# A minibinder against a bacterial NIPSNAP domain-containing protein

The starting design is an 84-residue minibinder: MEFDFSLADAEDYFELERALHELKEYIRRNYPPEVYKAANNALNKQLILGEFLGDKEEFKEFKERVERFVEEDLAKLLSKAEKR

Its target is a bacterial NIPSNAP domain-containing protein: MFYRKKTYQVKSEFVSTFNKHFNQNLLPTQIKHGSRLVGRWMTNDQDGLVEIFAIWEYDSYGSYVQIEEEVRGDRAHVKRVKDWYDRHGGRDYVISKQLVSVNDEEIYSTVER

Folding the sequences together gives this model.
């Protein structure tokens, strides 16, 4: 098993928009190409920031790479994501101003199977 | 460059991502936690800018952007900090 954890610190006013984008645009394409979402959660608002994180499960690192290549090759998906960014001020604006911090890391199970 | 890190051998996004992971680990081991946090955030944001770039020409341009970021902006951030 190969696990990834994606974590964002997101401005509170953007949380609803960002979660809607994930549920409508990102998740369906990930599932289509074989990604498995363990879960995605958010915290309470703390001083105008919300932490949002997701854990993804893959059979192996090789499976992760293959799935991500398929997602990147999904031209309808790539266009939807680009169009979404354009509607919200552009990719650079969203990433620099609305996503206060971003982390993406490999994580490991501590539970024996 | 002070830490002599090269991205030149990366031929796709995933090789670049792995190379940047090694750079993040170097910074984590050798710099204060606050410097690592800033560098890690900045490098992760660079990687997001390259998500869903589908062809070789887009990747080449993205890689050159990341190389300039590491050589200029990241190097400046690290030069202001003391190693541990």
């Amino acid at each position: 098993m190969f696990y990834r954890k994606k974590t964002y610190q997101v401005k509170s006013e953007f949380v609803s928009t960002f979660n809607k984008h994930f549920n409508q645009n990102l998740l369906p394409t990930q599932i289509k190409h074989g990604s498995r979402l363990v879960g995605r959660w958010m915290t309470n608002d703390q001083d105008g920031l919300v932490e949002i994180f997701a854990i993804w499960e893959y059979d192996s690192y090789g499976s992760y790479v293959q799935i991500e290549e398929e997602v990147r090759g999904d031209r309808a998906h790539v266009k939807r994501v680009k169009d979404w960014y354009d509607r919200h001020g552009g990719r650079d604006y969203v990433i620099s101003k609305q996503l206060v911090s971003v982390n993406d890391e490999e994580i490991y199970s501590t539970v024996e199977r | 460059m002070e830490f002599d890190f090269s991205l030149a051998d990366a031929e796709d996004y995933f090789e670049l991502e792995r190379a940047l992971h090694e750079l993040k680990e170097y910074i984590r081991r050798n710099y204060p936690p606050e410097v690592y946090k800033a560098a890690n955030n900045a490098l992760n944001k660079q990687l997001i800018l390259g998500e869903f770039l589908g062809d070789k020409e887009e990747f080449k341009e993205f890689k050159e952007r990341v190389e300039r970021f590491v050589e200029e902006d990241l190097a400046k951030l690290l030069s202001k900090a003391e190693k541990r």

The binder sits on the target mainly through helices 2 and 3. On helix 2, Phe14 lies against the target's Tyr64, Val65 and Glu68, and Glu17 forms a salt bridge with target Arg4. On helix 3, Asn41, Asn44 and Lys45 hydrogen-bond to the target backbone in and around the strand carrying Val100 and Val102, while Ile48 and Leu49 cover target Ile95. In the following loop, Phe52 reaches a target patch that includes Arg72, His77 and Val78.

All structures and outcomes here come from computer models of the interface, not from measurements. Each design is made from the incumbent, the best design so far, and compared with it.

## Helix 2 and the target's strands

In this binder, His21Phe is predicted to boost binding greatly. His21 has no stable partner, whereas Phe21 lies against the target's Arg4, Asp104 and Glu105. Charged side chains also have nonpolar carbons near their base, and these plausibly offer a shelf for the more hydrophobic ring. Nearby, binder Lys24 gains a hydrogen bond to the backbone of target Asp104. This design becomes the incumbent, and Phe21 is carried forward.

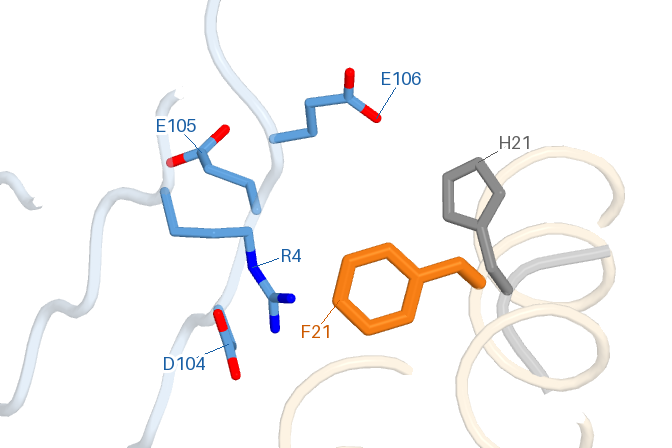
His21Phe, with the old side chain in gray, the new one in orange, and target Arg4, Asp104, Glu105 and Glu106 in blue. Only one of the repeated predictions is pictured each time, with dashes for its possible hydrogen bonds; the text counts only contacts that most of the models share.

With Tyr13Glu/Lys45Glu, the binder likely ranks far below the incumbent. Tyr13 normally rests on target Arg72, and Lys45 hydrogen-bonds to the backbone of target Ile95, Leu99 and Val100. The edited binder cannot be placed reliably, so its contacts are unknown. Glutamate cannot donate hydrogen bonds to backbone carbonyls as lysine does, which may contribute, although the two edits are not separated.

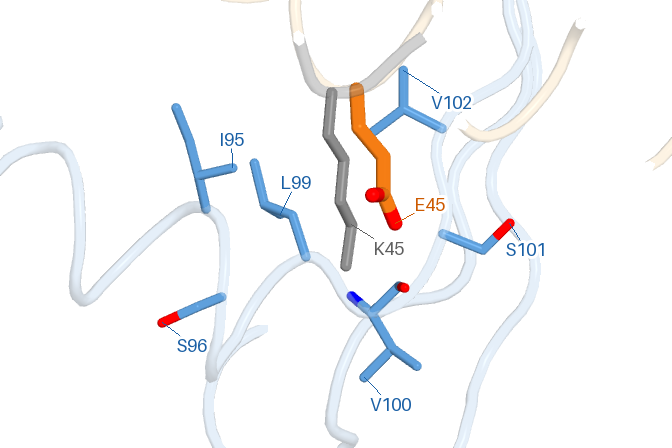
Lys45Glu beside target Ile95, Leu99, Val100 and Val102.

The Phe21Met edit is predicted to compromise affinity for the target. Methionine keeps none of the ring's stable contacts with target Arg4, Asp104 and Glu105, and binder Lys24 loses its bond to the target backbone. Hydrophobicity alone seems insufficient here: a flat, rigid ring may settle on this surface more readily than a flexible chain.

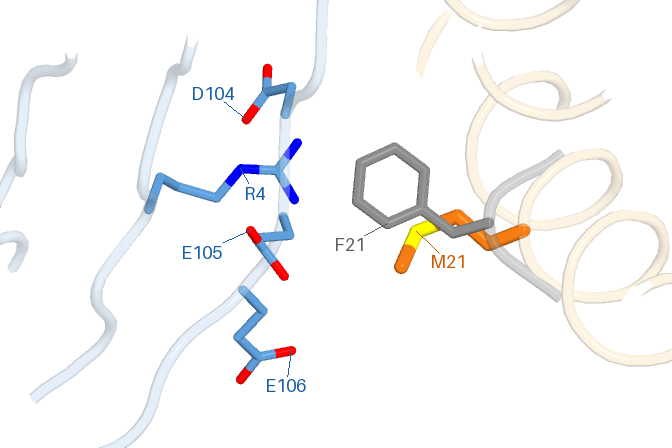
Phe21Met beside target Arg4, Asp104 and Glu105.

Following Phe21Met/Phe52Tyr, modelled binding to the target is sharply reduced. Met21 again finds no lasting partner. In the loop, Tyr52 keeps target His77 and reaches Val81 but gives up Arg72 and Val78. The drop exceeds that of Phe21Met alone, suggesting that the added hydroxyl carries its own cost, at least alongside Met21.

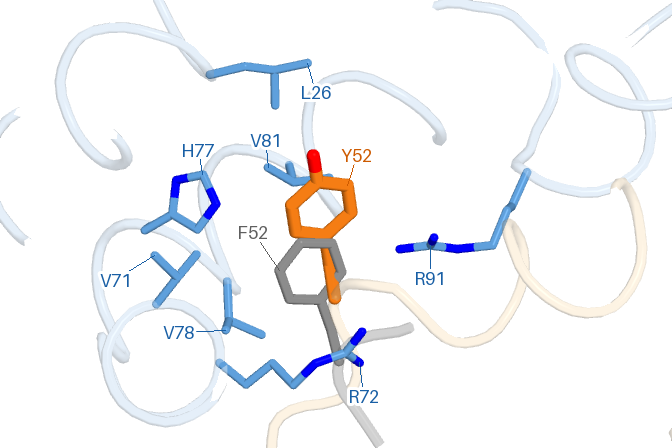
Phe52Tyr among target Arg72, His77, Val78 and Val81.

## The contact faces of helices 2 and 3

Predicted binding by the Phe14Thr/Asn41Ala design trails far behind that of the incumbent. Phe14 spans the target helix from Tyr64 to Arg72, and Asn41 bonds to the backbone of target Val100 and Val102. No dependable arrangement emerges for the new design. Threonine is probably too small to replace the ring, and alanine has no side-chain hydrogen bonds to offer, so either loss could be responsible.

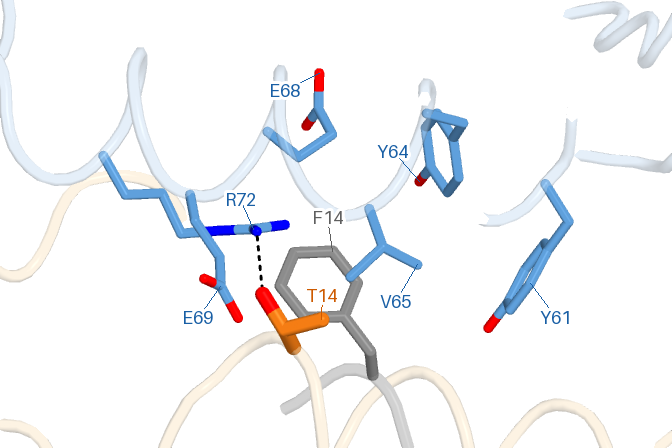
Phe14Thr beside target Tyr64, Val65, Glu68, Glu69 and Arg72.

In this binder, Phe14Glu/Asn40Trp is expected to reduce binding severely. The edits remove both the Phe14 ring and the Asn40 amide, at a position that hydrogen-bonds to target Asn103, and the resulting complex is too uncertain to read. A carboxylate near target Glu68 and Glu69 could be repelled, while tryptophan could crowd the target strand.

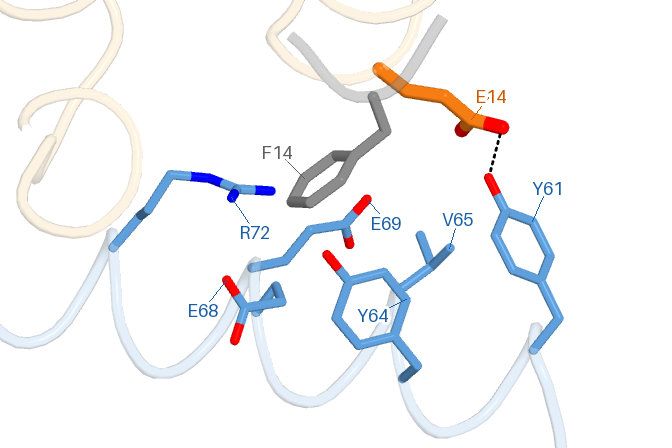
Phe14Glu beside target Tyr64, Val65, Glu68 and Glu69.

With Glu17Phe/Asn44Tyr, the design likely falls far short of the incumbent as a binder. In the incumbent, Glu17 pairs with target Arg4 and hydrogen-bonds to Tyr64, while Asn44 bonds to the backbone of target Val102. The new side chains have no trustworthy placement. Bulky rings may fit poorly at these polar sites, but the share of each edit is unknown.

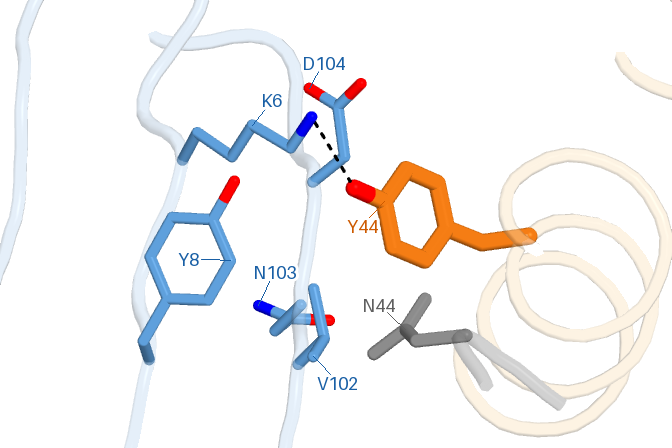
Asn44Tyr near target Lys6, Val102, Asn103 and Asp104.

The Ile48Tyr/Leu49Arg edits lower predicted affinity for the target. Both positions stay in touch with target Ile95. Tyr48 adds contacts with target Tyr8 and Leu99, and Arg49 gains a salt bridge to target Asp92 and a hydrogen bond to Ser96. On helix 2, however, Phe14, Glu17 and Phe21 lose contacts with the target's Arg72, Tyr64 and Arg4, respectively. The larger side chains may make their local gains at the expense of the other helix's fit.

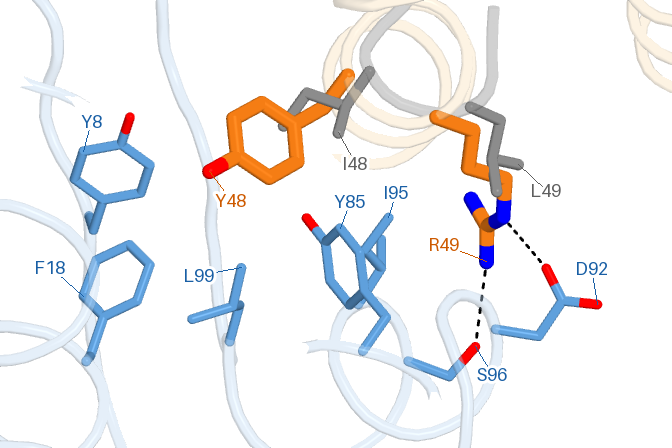
Ile48Tyr/Leu49Arg among target Tyr8, Asp92, Ile95, Ser96 and Leu99.

Following Asn41Tyr/Ile48Gln, computed binding is much weaker. The incumbent uses Asn41 to hold the target strand and Ile48 to cover target Ile95 and Val102, whereas this design finds no convincing position. A ring may obstruct the approach to the strand, and polar glutamine may be a poor match for the hydrophobic patch.

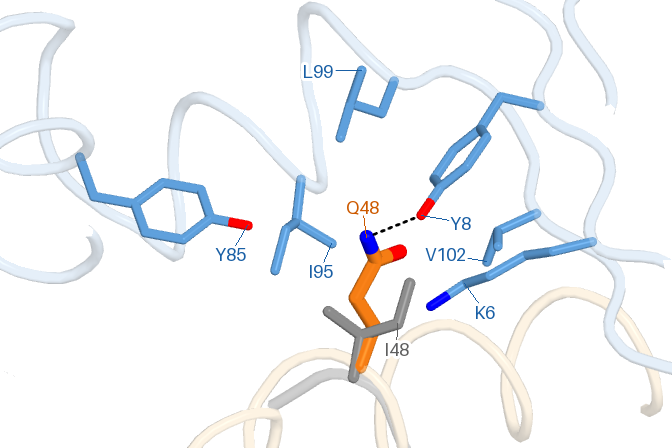
Ile48Gln near target Tyr8, Ile95, Leu99 and Val102.

Binding by the Asn41Trp design is predicted to lag far behind that of the incumbent. Asn41 lies against target Ser101 and bonds to the backbone on either side of it. This edit alone leaves the binder's placement unresolved, probably because the large indole cannot fit so close to the strand or reproduce the amide's hydrogen bonds.

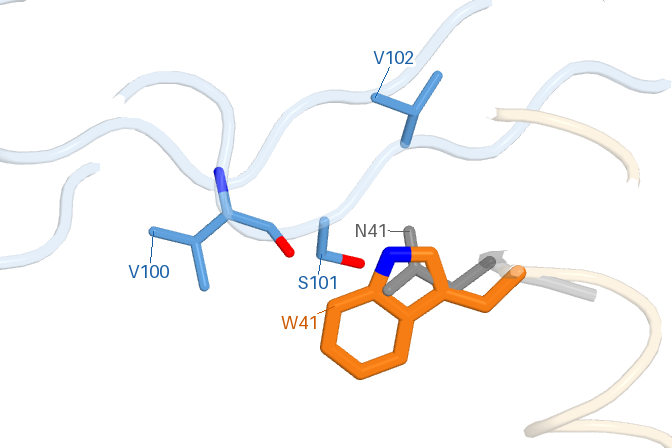
Asn41Trp beside target Val100, Ser101 and Val102.

## Around the target's Tyr61 to Arg72 helix

In this binder, Arg18Glu reduces predicted binding. Old and new side chains alike only graze target Tyr61, so direct contacts do not explain the result. Elsewhere, binder Phe14 loses target Arg72 and binder Phe21 loses target Glu105, although binder Arg65 gains a salt bridge to target Asp92.

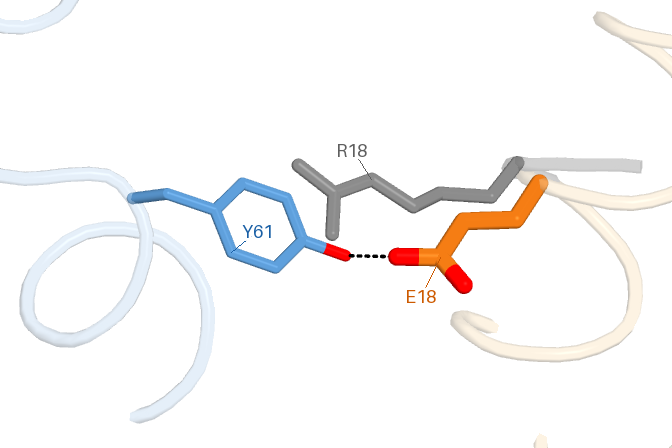
Arg18Glu beside target Tyr61.

With Tyr13Thr/Phe52Trp, the binder likely ranks far beneath the incumbent. Thr13 hardly reaches target Arg72, on which the tyrosine rests, and Trp52 leaves the target's Arg72, His77 and Val78 for Arg91. Binder Phe21 also loses target Arg4. Reduced cover of Arg72 may matter, but neither edit can be blamed alone.

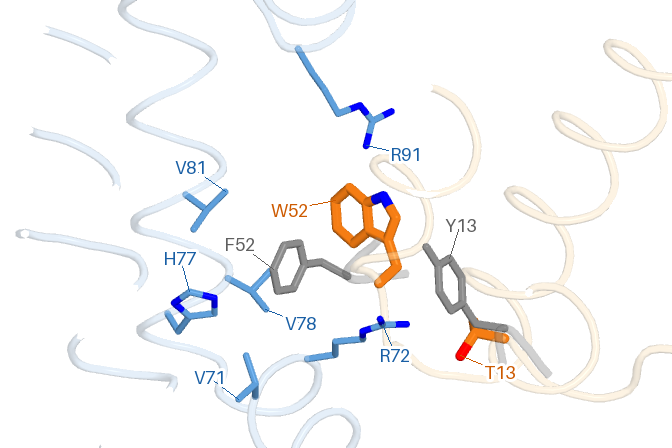
Tyr13Thr/Phe52Trp with target Arg72, His77, Val78 and Arg91.

The Phe14Tyr edit is expected to weaken affinity for the target. Tyr14 makes hydrogen bonds to target Arg72 and to the backbone of Glu68 and Glu69, but loses the phenylalanine's packing against target Tyr64 and Arg72. The new bonds apparently do not repay the lost packing and the cost of drawing a hydroxyl out of water.

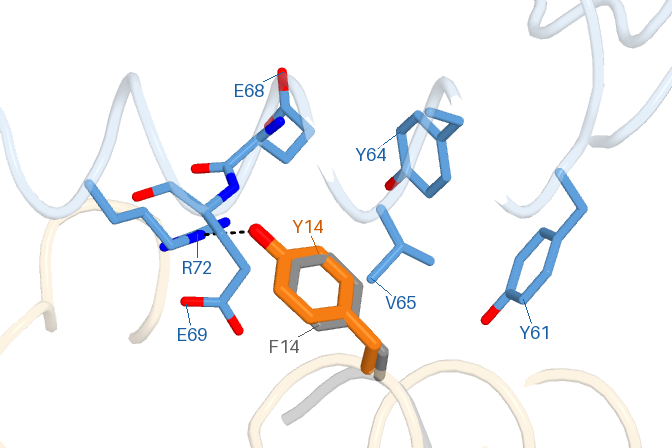
Phe14Tyr beside target Tyr64, Glu68, Glu69 and Arg72.

## The Arg4 patch, the target strand and the binder loop

Following Phe21Trp/Asn41Tyr, predicted binding drops steeply. The edits replace the ring lying on target Arg4, Asp104 and Glu105 and the amide beside target Val100 and Val102, and no reliable complex results. Every design that replaces Asn41 shares this behavior, so the result says little about tryptophan at position 21 by itself.

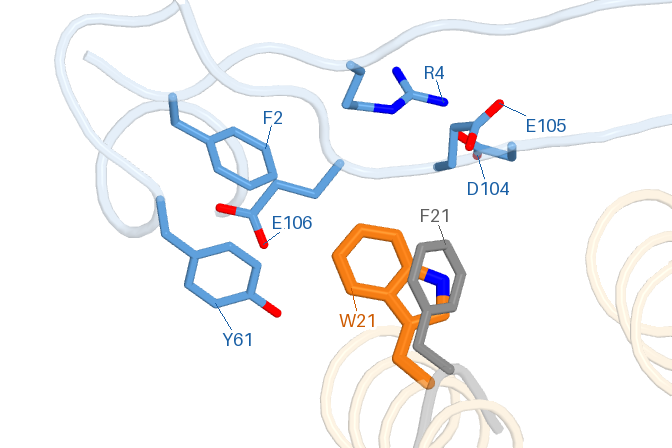
Phe21Trp near target Arg4, Asp104, Glu105 and Glu106.

Modelled binding by the Glu17Met design trails that of the incumbent. Methionine gives up the salt bridge to target Arg4 and the hydrogen bond to Tyr64, instead touching target Val65 and bonding through its own backbone to Tyr61. The whole binder shifts, and its Phe14 loses target Tyr64, Glu68 and Glu69. Glu17 may therefore help hold helix 2 in register.

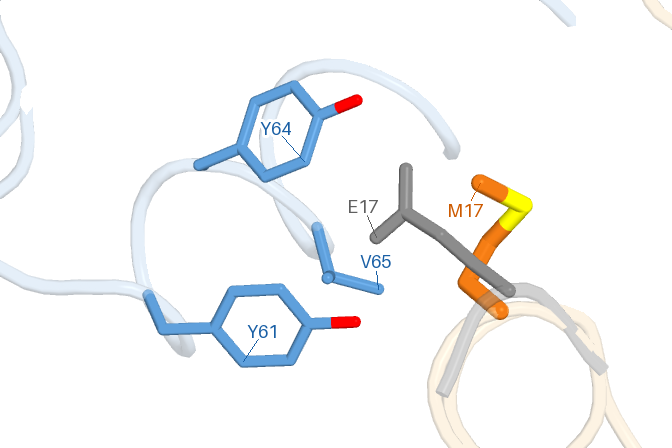
Glu17Met with target Tyr61, Tyr64 and Val65, the old binder superimposed on the new pose.

In this binder, Glu17Gln is predicted to reduce binding. Glutamine keeps the hydrogen bond to target Tyr64 and removes a negative charge near target Asp104, but it forms no salt bridge with Arg4. Binder Phe21 also loses target Asp104 and Glu105. Since the two side chains are so similar in shape, the pairing with Arg4 appears to outweigh the nearby repulsion.

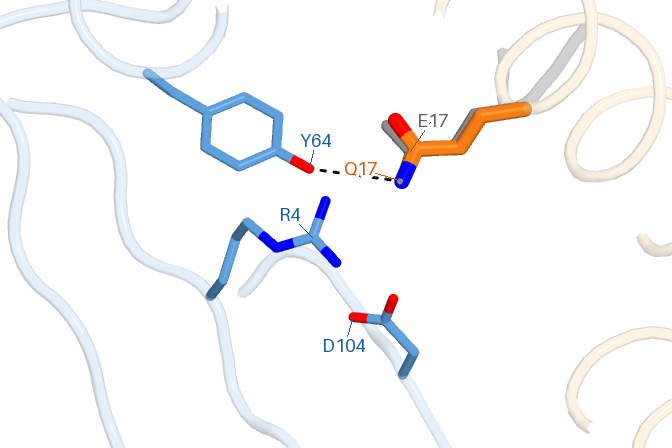
Glu17Gln among target Arg4, Tyr64 and Asp104.

With Asn44Ser/Phe52Asp, the binder likely ranks far above the incumbent. Ser44 still touches target Val102, though it loses the asparagine's bond to that backbone and its contact with Asn103. Asp52 trades the ring's contacts with target Arg72, His77 and Val78 for a salt bridge to Arg91. Elsewhere, binder Tyr36 gains a hydrogen bond to target Glu105, and binder Glu17 no longer sits close to target Asp104, while binder Asn41 loses its bond to target Val100. The new charge pair and the smaller side chain may let the helices settle more comfortably, but neither edit is tested alone. Both are kept.

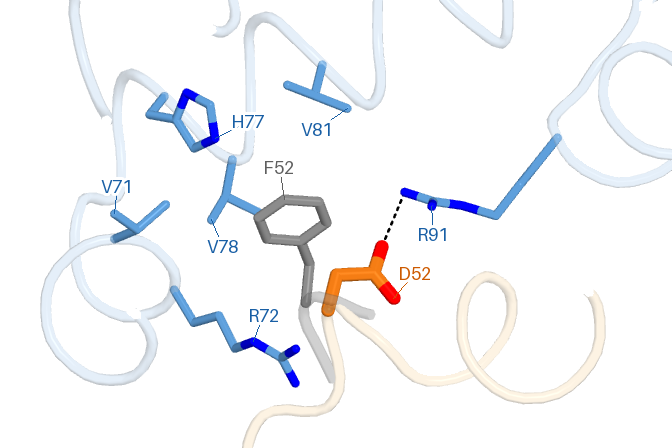
Phe52Asp with target Arg72, His77, Val78 and Arg91.

## The whole interface

The best design overall is His21Phe/Asn44Ser/Phe52Asp. Its interface is modelled with confidence, and it is predicted to bind far better than the starting design.

Its sequence is: MEFDFSLADAEDYFELERALFELKEYIRRNYPPEVYKAANNALSKQLILGEDLGDKEEFKEFKERVERFVEEDLAKLLSKAEKR

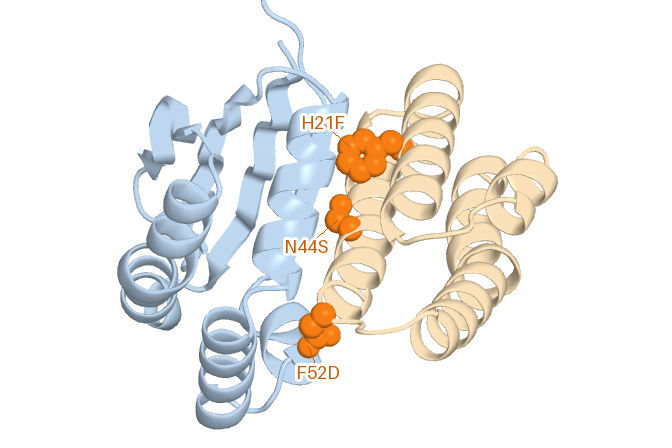
The whole complex, with the target in pale blue, the binder in pale orange and the His21Phe/Asn44Ser/Phe52Asp side chains as orange spheres.

On binder helix 2, the predictions favor phenylalanine at 14 against the target helix, phenylalanine at 21 over target Arg4, Asp104 and Glu105, and glutamate at 17 to pair with Arg4. On helix 3, they favor a compact asparagine at 41 against the target strand. Binder Tyr13 on target Arg72, Lys45 at the target backbone, and hydrophobic Ile48 and Leu49 over target Ile95 also seem worth keeping, though that evidence comes from paired edits. A small serine at 44 and an aspartate at 52, facing target Arg91, are favored as a pair.

The predictions disfavor bulky rings at binder position 41, polar groups at 14, methionine at 21, loss of the charge at 17 and charge reversal at 18. Designs with larger aromatics at 52 also fare poorly, though always alongside another edit. Extra hydrogen bonds or salt bridges appear to be a poor trade when they loosen the fit of helix 2.